Client: The target is a group-specific protein from Bacillus, possibly just one domain of it. Where does the antibody Fv sit?

Target sequence: MEHLEKVNRPQNLDEFIQQRCIVAIDKKIEAQLFYKACMKAFGLTKVSFIGTRTFYKNLKNMGLVLKKSNNNKIYIFGLTLK

Starting Fv: VH: EVQLLESGGGLVQPGGSLRLSCAASGITSEEKYTMYWVRQAPGKGLEWIGSISELEGDDTYYADSAKGRFTISRDNSKNTLYLQMNSLRAEDTAVYYCARLVDSESEYSVLWGQGTLVTVSS VL: DIQMTQSPSSLSASVGDRVTITCQASESVSTLGLAWYQQKPGKAPKLLIYRASNLQSGVPSRFSGSGSGTDFTLTISSLQPEDFATYYCQQSRSFFGQWITFGGGTKVEIK

In silico complex, binder last:
């Protein structure tokens, strides 16, 4: 039962991006929406495990570009959700 | 169909300057892309020099070997990438390639020019 | 900075051989920024594999890429006469052509 019910959840950010994202130079996504999608895919409550500050730092360390846009929201450049 | 052509290579003395150009033809100007320079010394491997990317704005990025001496710029009205090289040294002798990366939802491509030779020798 | 160590630096092989080339990164890199190139003498590099395992259009299916983390592999399942060339791995930390490091290259020669 456990093997047959193994969740096809990504185990880390790189897997999430490969499994659930479109990666392309012309794409972007609001960082907060991306955070929520990742936390849902990992099966975490957003309160219990990692805040947005640490999450955004991890994205930048991975090499992703995060910048504020003209509406003062933070965007991640180069990807979006499928 | 996009094609890249490098020019501006030649013989230059140590300490001298040279500007390389990379002219792109067949461009659709609506696609975002990154352009970059890669050099290859005779009989050696590939070395990235620097990039200019449209990922967010026109940000430039440089390898340590190029910082402070080389400048990448672009003239979008002419579809031309430039590499300004100052304070040239013998170890800068190489074939210099320009390259263009398009990574859209529908296309992944890296196009290379045929290269231009820079020789730094007294 | 990320260093890419490629092995072997050269090899000799016969037509029909299976060839494996490895690339090791000095720290974990994303598969999204990992590519393989072929270069023949006097020519510009040609993209073979992007995002670690995706075969570029027009590249024969005998080429394949695999790996993650620090260890990546290019495989040629049955070497052909036109495959005698130098092969390079490449990482791009931002995935979009910035912060590029190449491996030192692997020259594949006819035995």
């Amino acid at each position: 039962m456990e093997h047959l019910e193994k969740v096809n959840r990504p185990q880390n950010l790189d897997e999430f991006i490969q499994q659930r994202c479109i990666v392309a130079i012309d794409k972007k996504i609001e960082a907060q929406l991306f955070y929520k999608a990742c936390m849902k895919a990992f099966g975490l409550t957003k309160v219990s495990f990692i805040g947005t500050r640490t999450f955004y730092k991890n994205l930048k360390n991975m090499g992703l570009v995060l910048k504020k846009s003209n509406n003062n929201k933070i965007y991640i450049f180069g990807l979006t959700l499928k | 169909e996009v094609q890249l052509l490098e020019s501006g290579g030649g013989l230059v003395q140590p300490g001298g300057s040279l500007r390389l150009s990379c002219a792109a033809s067949g461009i659709t100007s609506e696609e975002k892309y990154t352009m970059y320079w890669v050099r290859q010394a005779p009989g050696k491997g590939l070395e990235w020099i620097g990039s200019i990317s449209e990922l967010e704005g026109d940000d430039t990025y440089y390898a340590d070997s190029a910082k402070g001496r080389f400048t990448i710029s672009r003239d979008n009205s002419k579809n031309t990438l430039y590499l300004q090289m100052n304070s040239l040294r013998a170890e800068d002798t190489a074939v210099y390639y320009c390259a263009r990366l398009v990574d859209s939802e529908s296309e992944y491509s890296v196009l290379w020019g045929q290269g231009t030779l820079v020789t730094v020798s007294s | 900075d990320i260093q890419m160590t490629q092995s072997p630096s050269s090899l000799s092989a016969s037509v029909g051989d299976r060839v494996t080339i490895t690339c090791q990164a000095s720290e974990s890199v994303s598969t999204l920024g990992l590519a393989w190139y072929q270069q023949k003498p006097g020519k510009a590099p040609k993209l073979l594999i992007y995002r670690a395992s995706n075969l570029q259009s027009g590249v024969p299916s005998r080429f394949s890429g695999s790996g993650s983390g620090t260890d990546f592999t290019l495989t040629i399942s049955s070497l052909q006469p036109e495959d005698f060339a130098t092969y390079y791995c490449q990482q791009s930390r931002s995935f979009f052509g910035q912060w590029i490091t190449f491996g030192g290259g692997t020259k594949v020669e006819i035995k």

Consultant: On a patch of helices, strands and loops, where hydrophobic residues such as Ile17, Val23, Ile25, Leu64 and Phe77 lie among polar ones such as Asp14, Gln18 and Lys67. All structures and effects here are model predictions, untested by experiment. HC and LC mark the antibody's heavy and light chains, each numbered sequentially; unprefixed residues are the target's. Each variant is compared with the template, the best design so far.

Client: What do HC Ser104Phe and LC Ser30Arg do?

Consultant: The variant is predicted to bind much more weakly. HC Ser104 only grazes Ala24, while LC Ser30 hydrogen-bonds to Asp14. Arginine could pair with that aspartate but may be too long. The variant has no reliable placement, so the cause stays open.

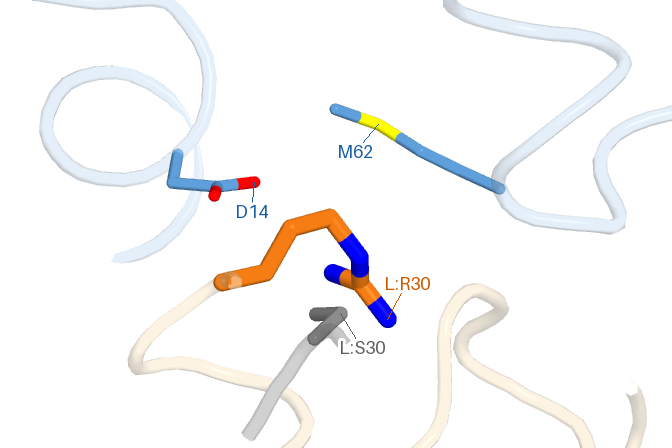
LC Ser30Arg near Asp14 and Met62, with the old side chain gray, the new one orange and target residues blue. In every panel, a dashed line is a polar contact in that particular model; only those that persist from model to model count as bonds in the text.

Client: And HC Leu55Lys with LC Phe95Ser?

Consultant: Predicted affinity decreases sharply, leaving no trustworthy binding geometry. HC Leu55, in CDR-H2, rests against Ile25, Val65 and Phe77; LC Phe95, in CDR-L3, against Met62 and Leu64. Both changes put polar groups on greasy surfaces, so either could be responsible.

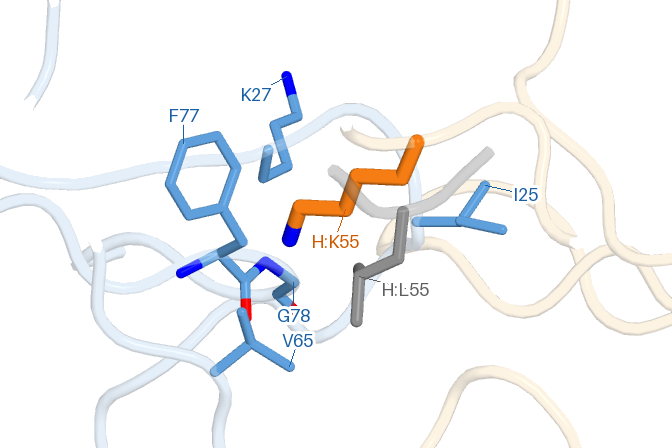
HC Leu55Lys overlaid on the template's pose, with Ile25, Val65 and Phe77.

Client: What about HC Leu55Gly with LC Thr31Asp?

Consultant: This is predicted to bind far more weakly, and its position is uncertain. Glycine removes the leucine's hydrophobic side chain. LC Thr31 hydrogen-bonds to Gln18, and an aspartate there might be repelled by nearby Asp14.

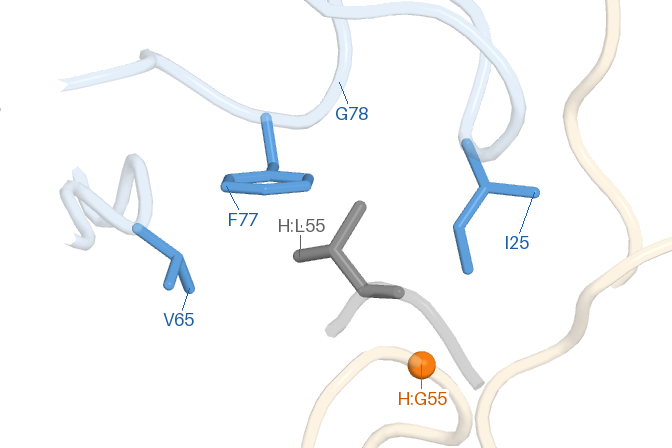
HC Leu55Gly beside Ile25, Val65 and Phe77.

Client: HC Tyr33Leu with LC Phe96Val?

Consultant: Predicted affinity decreases greatly. HC Tyr33 only brushes Ile25, but the LC Phe96 ring lies against Val23, Ala24, Ile25 and Gly78. Valine may be too small to cover them, though no dependable complex emerges to confirm that.

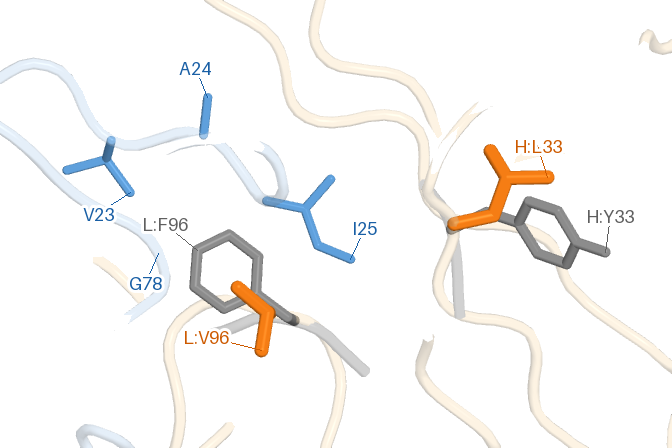
LC Phe96Val and HC Tyr33Leu with Val23, Ala24, Ile25 and Gly78.

Client: How about LC Phe95Trp with LC Gln98Leu?

Consultant: That variant is predicted to bind more tightly and becomes the template. Where phenylalanine meets Met62 and Leu64, the larger tryptophan reaches Ile17, Val23, Leu64 and Leu79. HC Asp103 also gains packing against Ile25. LC position 98 has no lasting target contact either way, so broader hydrophobic coverage is a plausible explanation, though neither change is isolated.

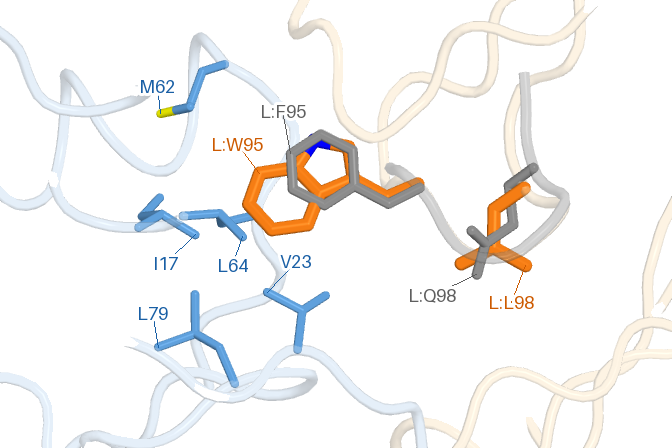
LC Phe95Trp and LC Gln98Leu with Ile17, Val23, Met62, Leu64 and Leu79.

Client: What does HC Asp59Thr do?

Consultant: Predicted affinity increases, and the change joins the template. The CDR-H2 aspartate forms a salt bridge with Lys67, whereas threonine makes no persistent contact. The contacts don't explain the gain, but that bridge appears dispensable.

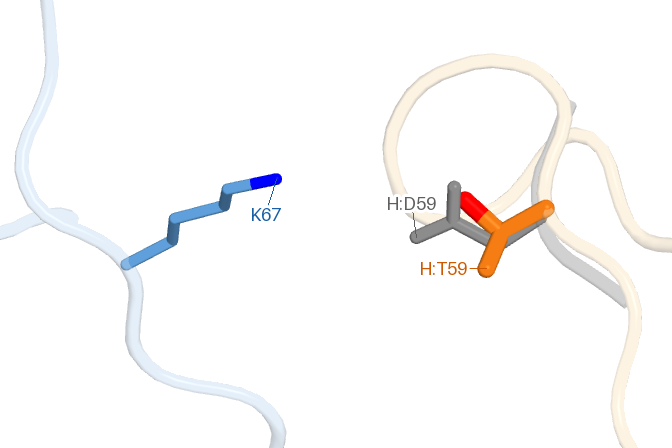
HC Asp59Thr beside Lys67.

Client: HC Leu55Ser with LC Ser94Arg?

Consultant: The pair is predicted to bind much more weakly, without a settled orientation. Serine offers little to the leucine's hydrophobic partners, and arginine may disrupt the hydrogen bond from LC Ser94 to the Gly63 backbone. Three replacements of HC Leu55 now point the same way, although each comes with another change.

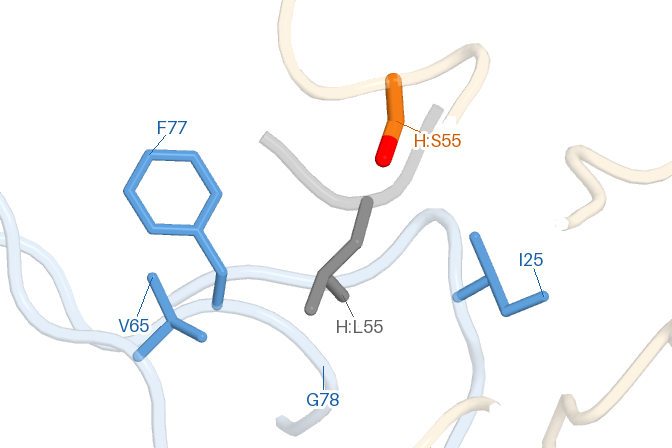
HC Leu55Ser superimposed on the template's pose, with Ile25, Val65 and Phe77.

Client: And HC Asp103Ser with LC Leu32Phe?

Consultant: Predicted affinity increases, so both are carried forward. In this template LC Leu32, in CDR-L1, only skims Ile17 and Val23; phenylalanine sits firmly against both and Gln18, perhaps filling the space better. HC position 103, in CDR-H3, keeps its packing and backbone-to-backbone hydrogen bond with Ile25. The salt bridge from HC Glu105 to Lys27 disappears. The credit can't be divided between the changes.

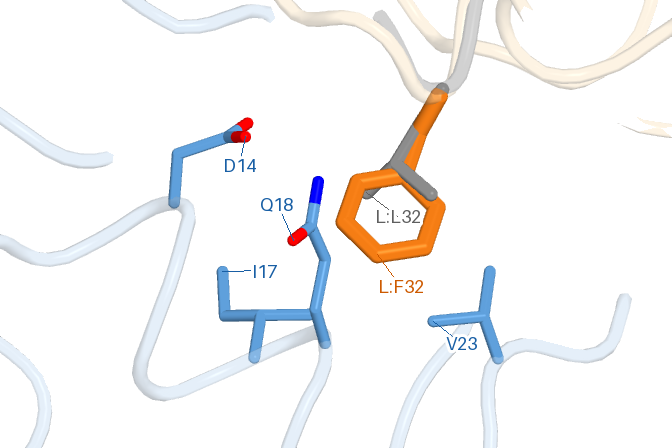
LC Leu32Phe with Asp14, Ile17, Gln18 and Val23.

Client: What about LC Arg51Met with LC Phe96Asp?

Consultant: A large decrease in affinity is predicted, with no credible arrangement of the complex. LC Arg51, in CDR-L2, contacts Val23 and hydrogen-bonds to its backbone, a bond methionine's side chain cannot donate. Aspartate would also put a charge on the nonpolar surface that LC Phe96 covers.

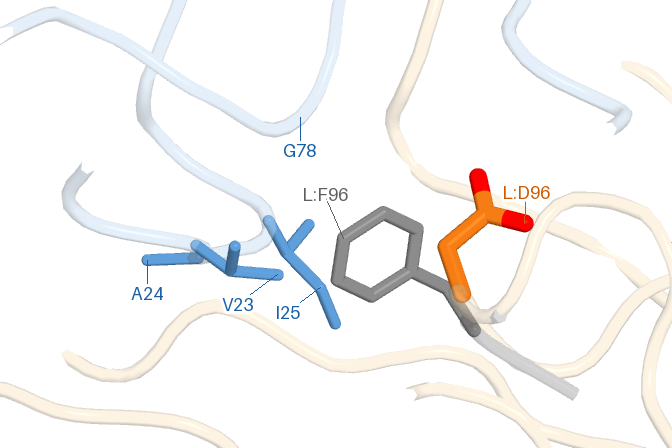
LC Phe96Asp laid over the template's pose, with Val23, Ala24, Ile25 and Gly78.

Client: LC Ser94Phe with LC Trp95Phe?

Consultant: This variant is predicted to bind more weakly. LC position 94 trades its hydrogen bond to Gly63 for packing. The smaller ring at LC 95 keeps Met62 and Leu64 but loses Ile17, Val23 and Leu79. Elsewhere, HC Ser103 gains a hydrogen bond to the Val23 backbone and LC Ser30 meets Met62, apparently without making up the loss.

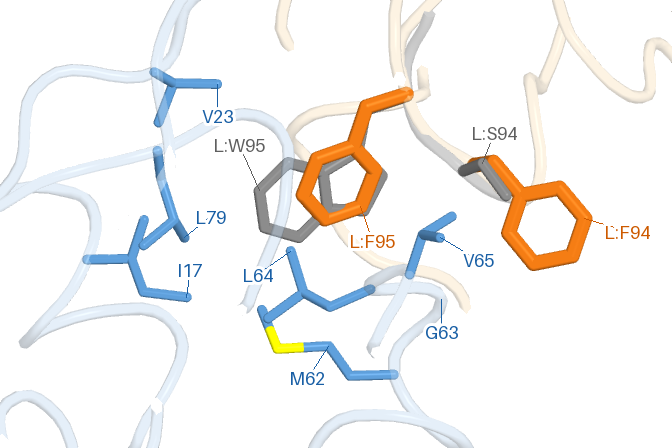
LC Trp95Phe and LC Ser94Phe with Ile17, Val23, Met62, Gly63, Leu64 and Leu79.

Client: What does LC Phe32Thr do alone?

Consultant: Predicted affinity decreases steeply, and the antibody's placement becomes unreliable. Small, polar threonine probably cannot replace the ring against Ile17, Gln18 and Val23. As a single change, this is direct support for hydrophobic bulk there.

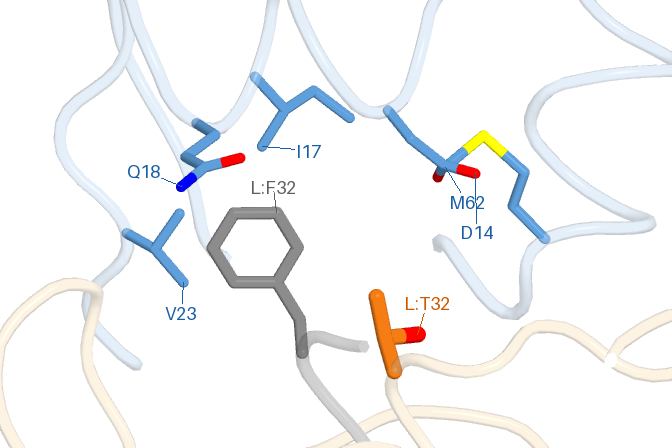
LC Phe32Thr with Ile17, Gln18 and Val23.

Client: HC Ser103Val with LC Trp95Phe?

Consultant: Predicted affinity is about the same, so the template stays. Valine loses the packing against Ile25 but keeps the backbone hydrogen bond, which needs no particular side chain. LC Phe95 retains only Leu64. Tryptophan therefore seems less than essential, and the earlier decrease may owe more to LC Ser94Phe, unless valine compensates here.

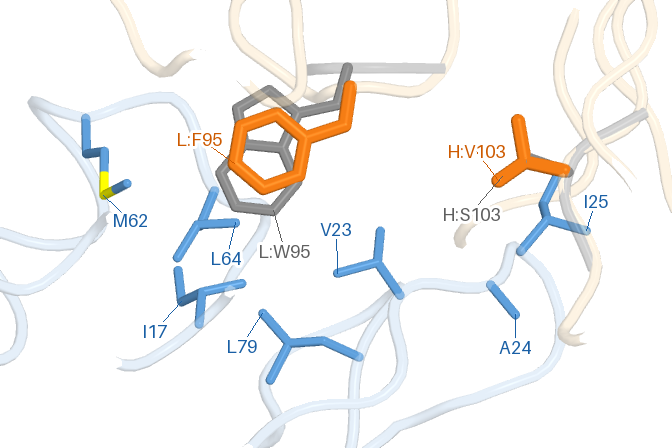
LC Trp95Phe and HC Ser103Val with Ile17, Val23, Ile25, Leu64 and Leu79.

Client: And LC Thr31Ser?

Consultant: It is predicted to bind about as tightly and isn't adopted. Threonine hydrogen-bonds to Asp14 and Gln18, while serine just grazes Asp14. Those bonds seem to add little, perhaps because water can satisfy the same groups.

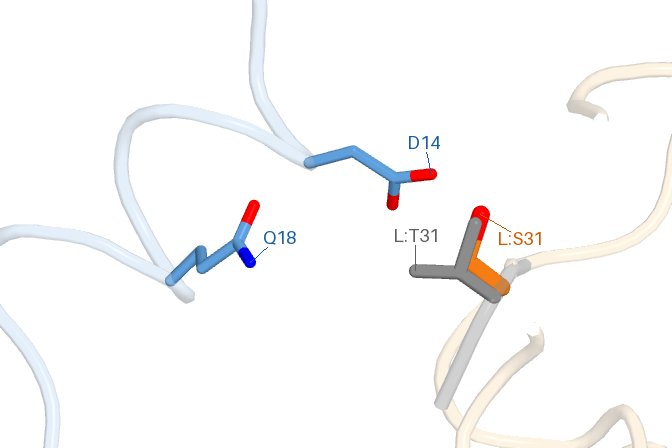
LC Thr31Ser beside Asp14 and Gln18.

Client: How about HC Tyr33Asp?

Consultant: Predicted affinity hardly moves, and tyrosine stays. Both side chains make only glancing contact with Ile25. This tolerance in CDR-H1 suggests that LC Phe96Val drives the earlier loss alongside HC Tyr33Leu.

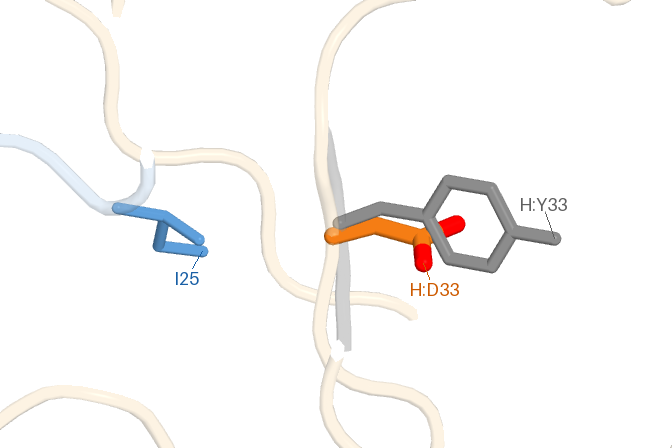
HC Tyr33Asp beside Ile25.

Client: HC Glu56Val?

Consultant: No real shift in affinity is predicted, leaving the template as it is. Glutamate and valine both lie against Val65, Lys67 and Phe77, so the contact seems to matter more than the charge.

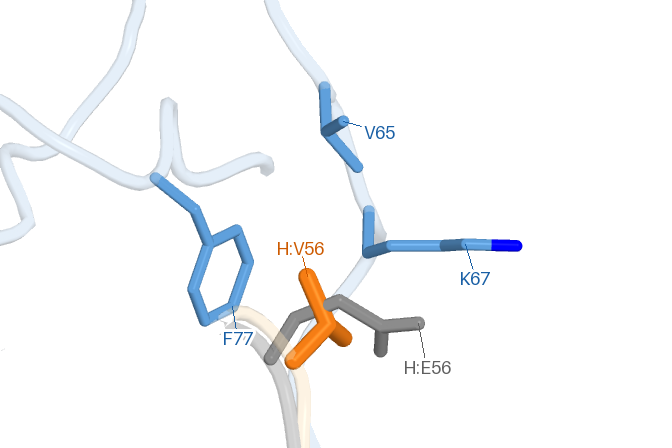
HC Glu56Val with Val65, Lys67 and Phe77.

Client: What about HC Ser104Tyr?

Consultant: The variant is predicted to bind about equally well and isn't kept. Serine skims Val23 and Ala24; tyrosine settles against Ile25 and Asp26 with no evident benefit. Since a ring fits here, LC Ser30Arg looks the likelier cause of the first variant's loss, although that template differs.

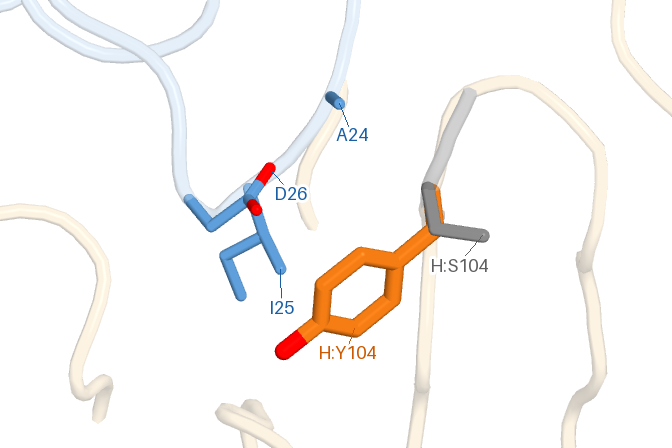
HC Ser104Tyr with Ala24, Ile25 and Asp26.

Client: Which design is best overall?

Consultant: The one with HC Asp59Thr, HC Asp103Ser, LC Leu32Phe, LC Phe95Trp and LC Gln98Leu. It is predicted to bind much more tightly than the starting Fv, with moderate confidence in its interface.

Final Fv: VH: EVQLLESGGGLVQPGGSLRLSCAASGITSEEKYTMYWVRQAPGKGLEWIGSISELEGDTTYYADSAKGRFTISRDNSKNTLYLQMNSLRAEDTAVYYCARLVSSESEYSVLWGQGTLVTVSS VL: DIQMTQSPSSLSASVGDRVTITCQASESVSTFGLAWYQQKPGKAPKLLIYRASNLQSGVPSRFSGSGSGTDFTLTISSLQPEDFATYYCQQSRSWFGLWITFGGGTKVEIK

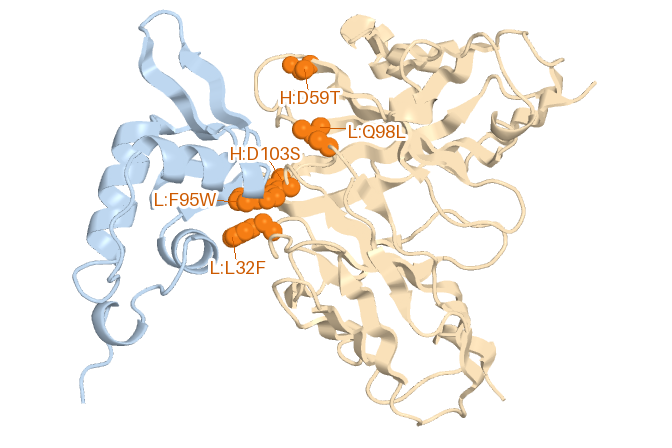
The final complex, with the target pale blue, the antibody pale orange and the changed side chains as orange spheres.

Client: What does this target want from a binder?

Consultant: The predictions favor hydrophobic coverage: LC Phe32 against Ile17 and Val23, an aromatic ring at LC 95 by Leu64, LC Phe96 across Val23 to Ile25, and HC Leu55 against Ile25, Val65 and Phe77. They favor keeping the hydrogen bonds to the target's backbone, from HC 103 to Ile25, LC Arg51 to Val23 and LC Ser94 to Gly63, though none is isolated. Salt bridges to Lys27 and Lys67 appear unnecessary, and HC 33, 56 and 104 and LC 31 tolerate some substitution. The predictions argue against small, polar or charged replacements at the hydrophobic positions, most directly at LC 32, and more tentatively against bulk at LC 30 and 94.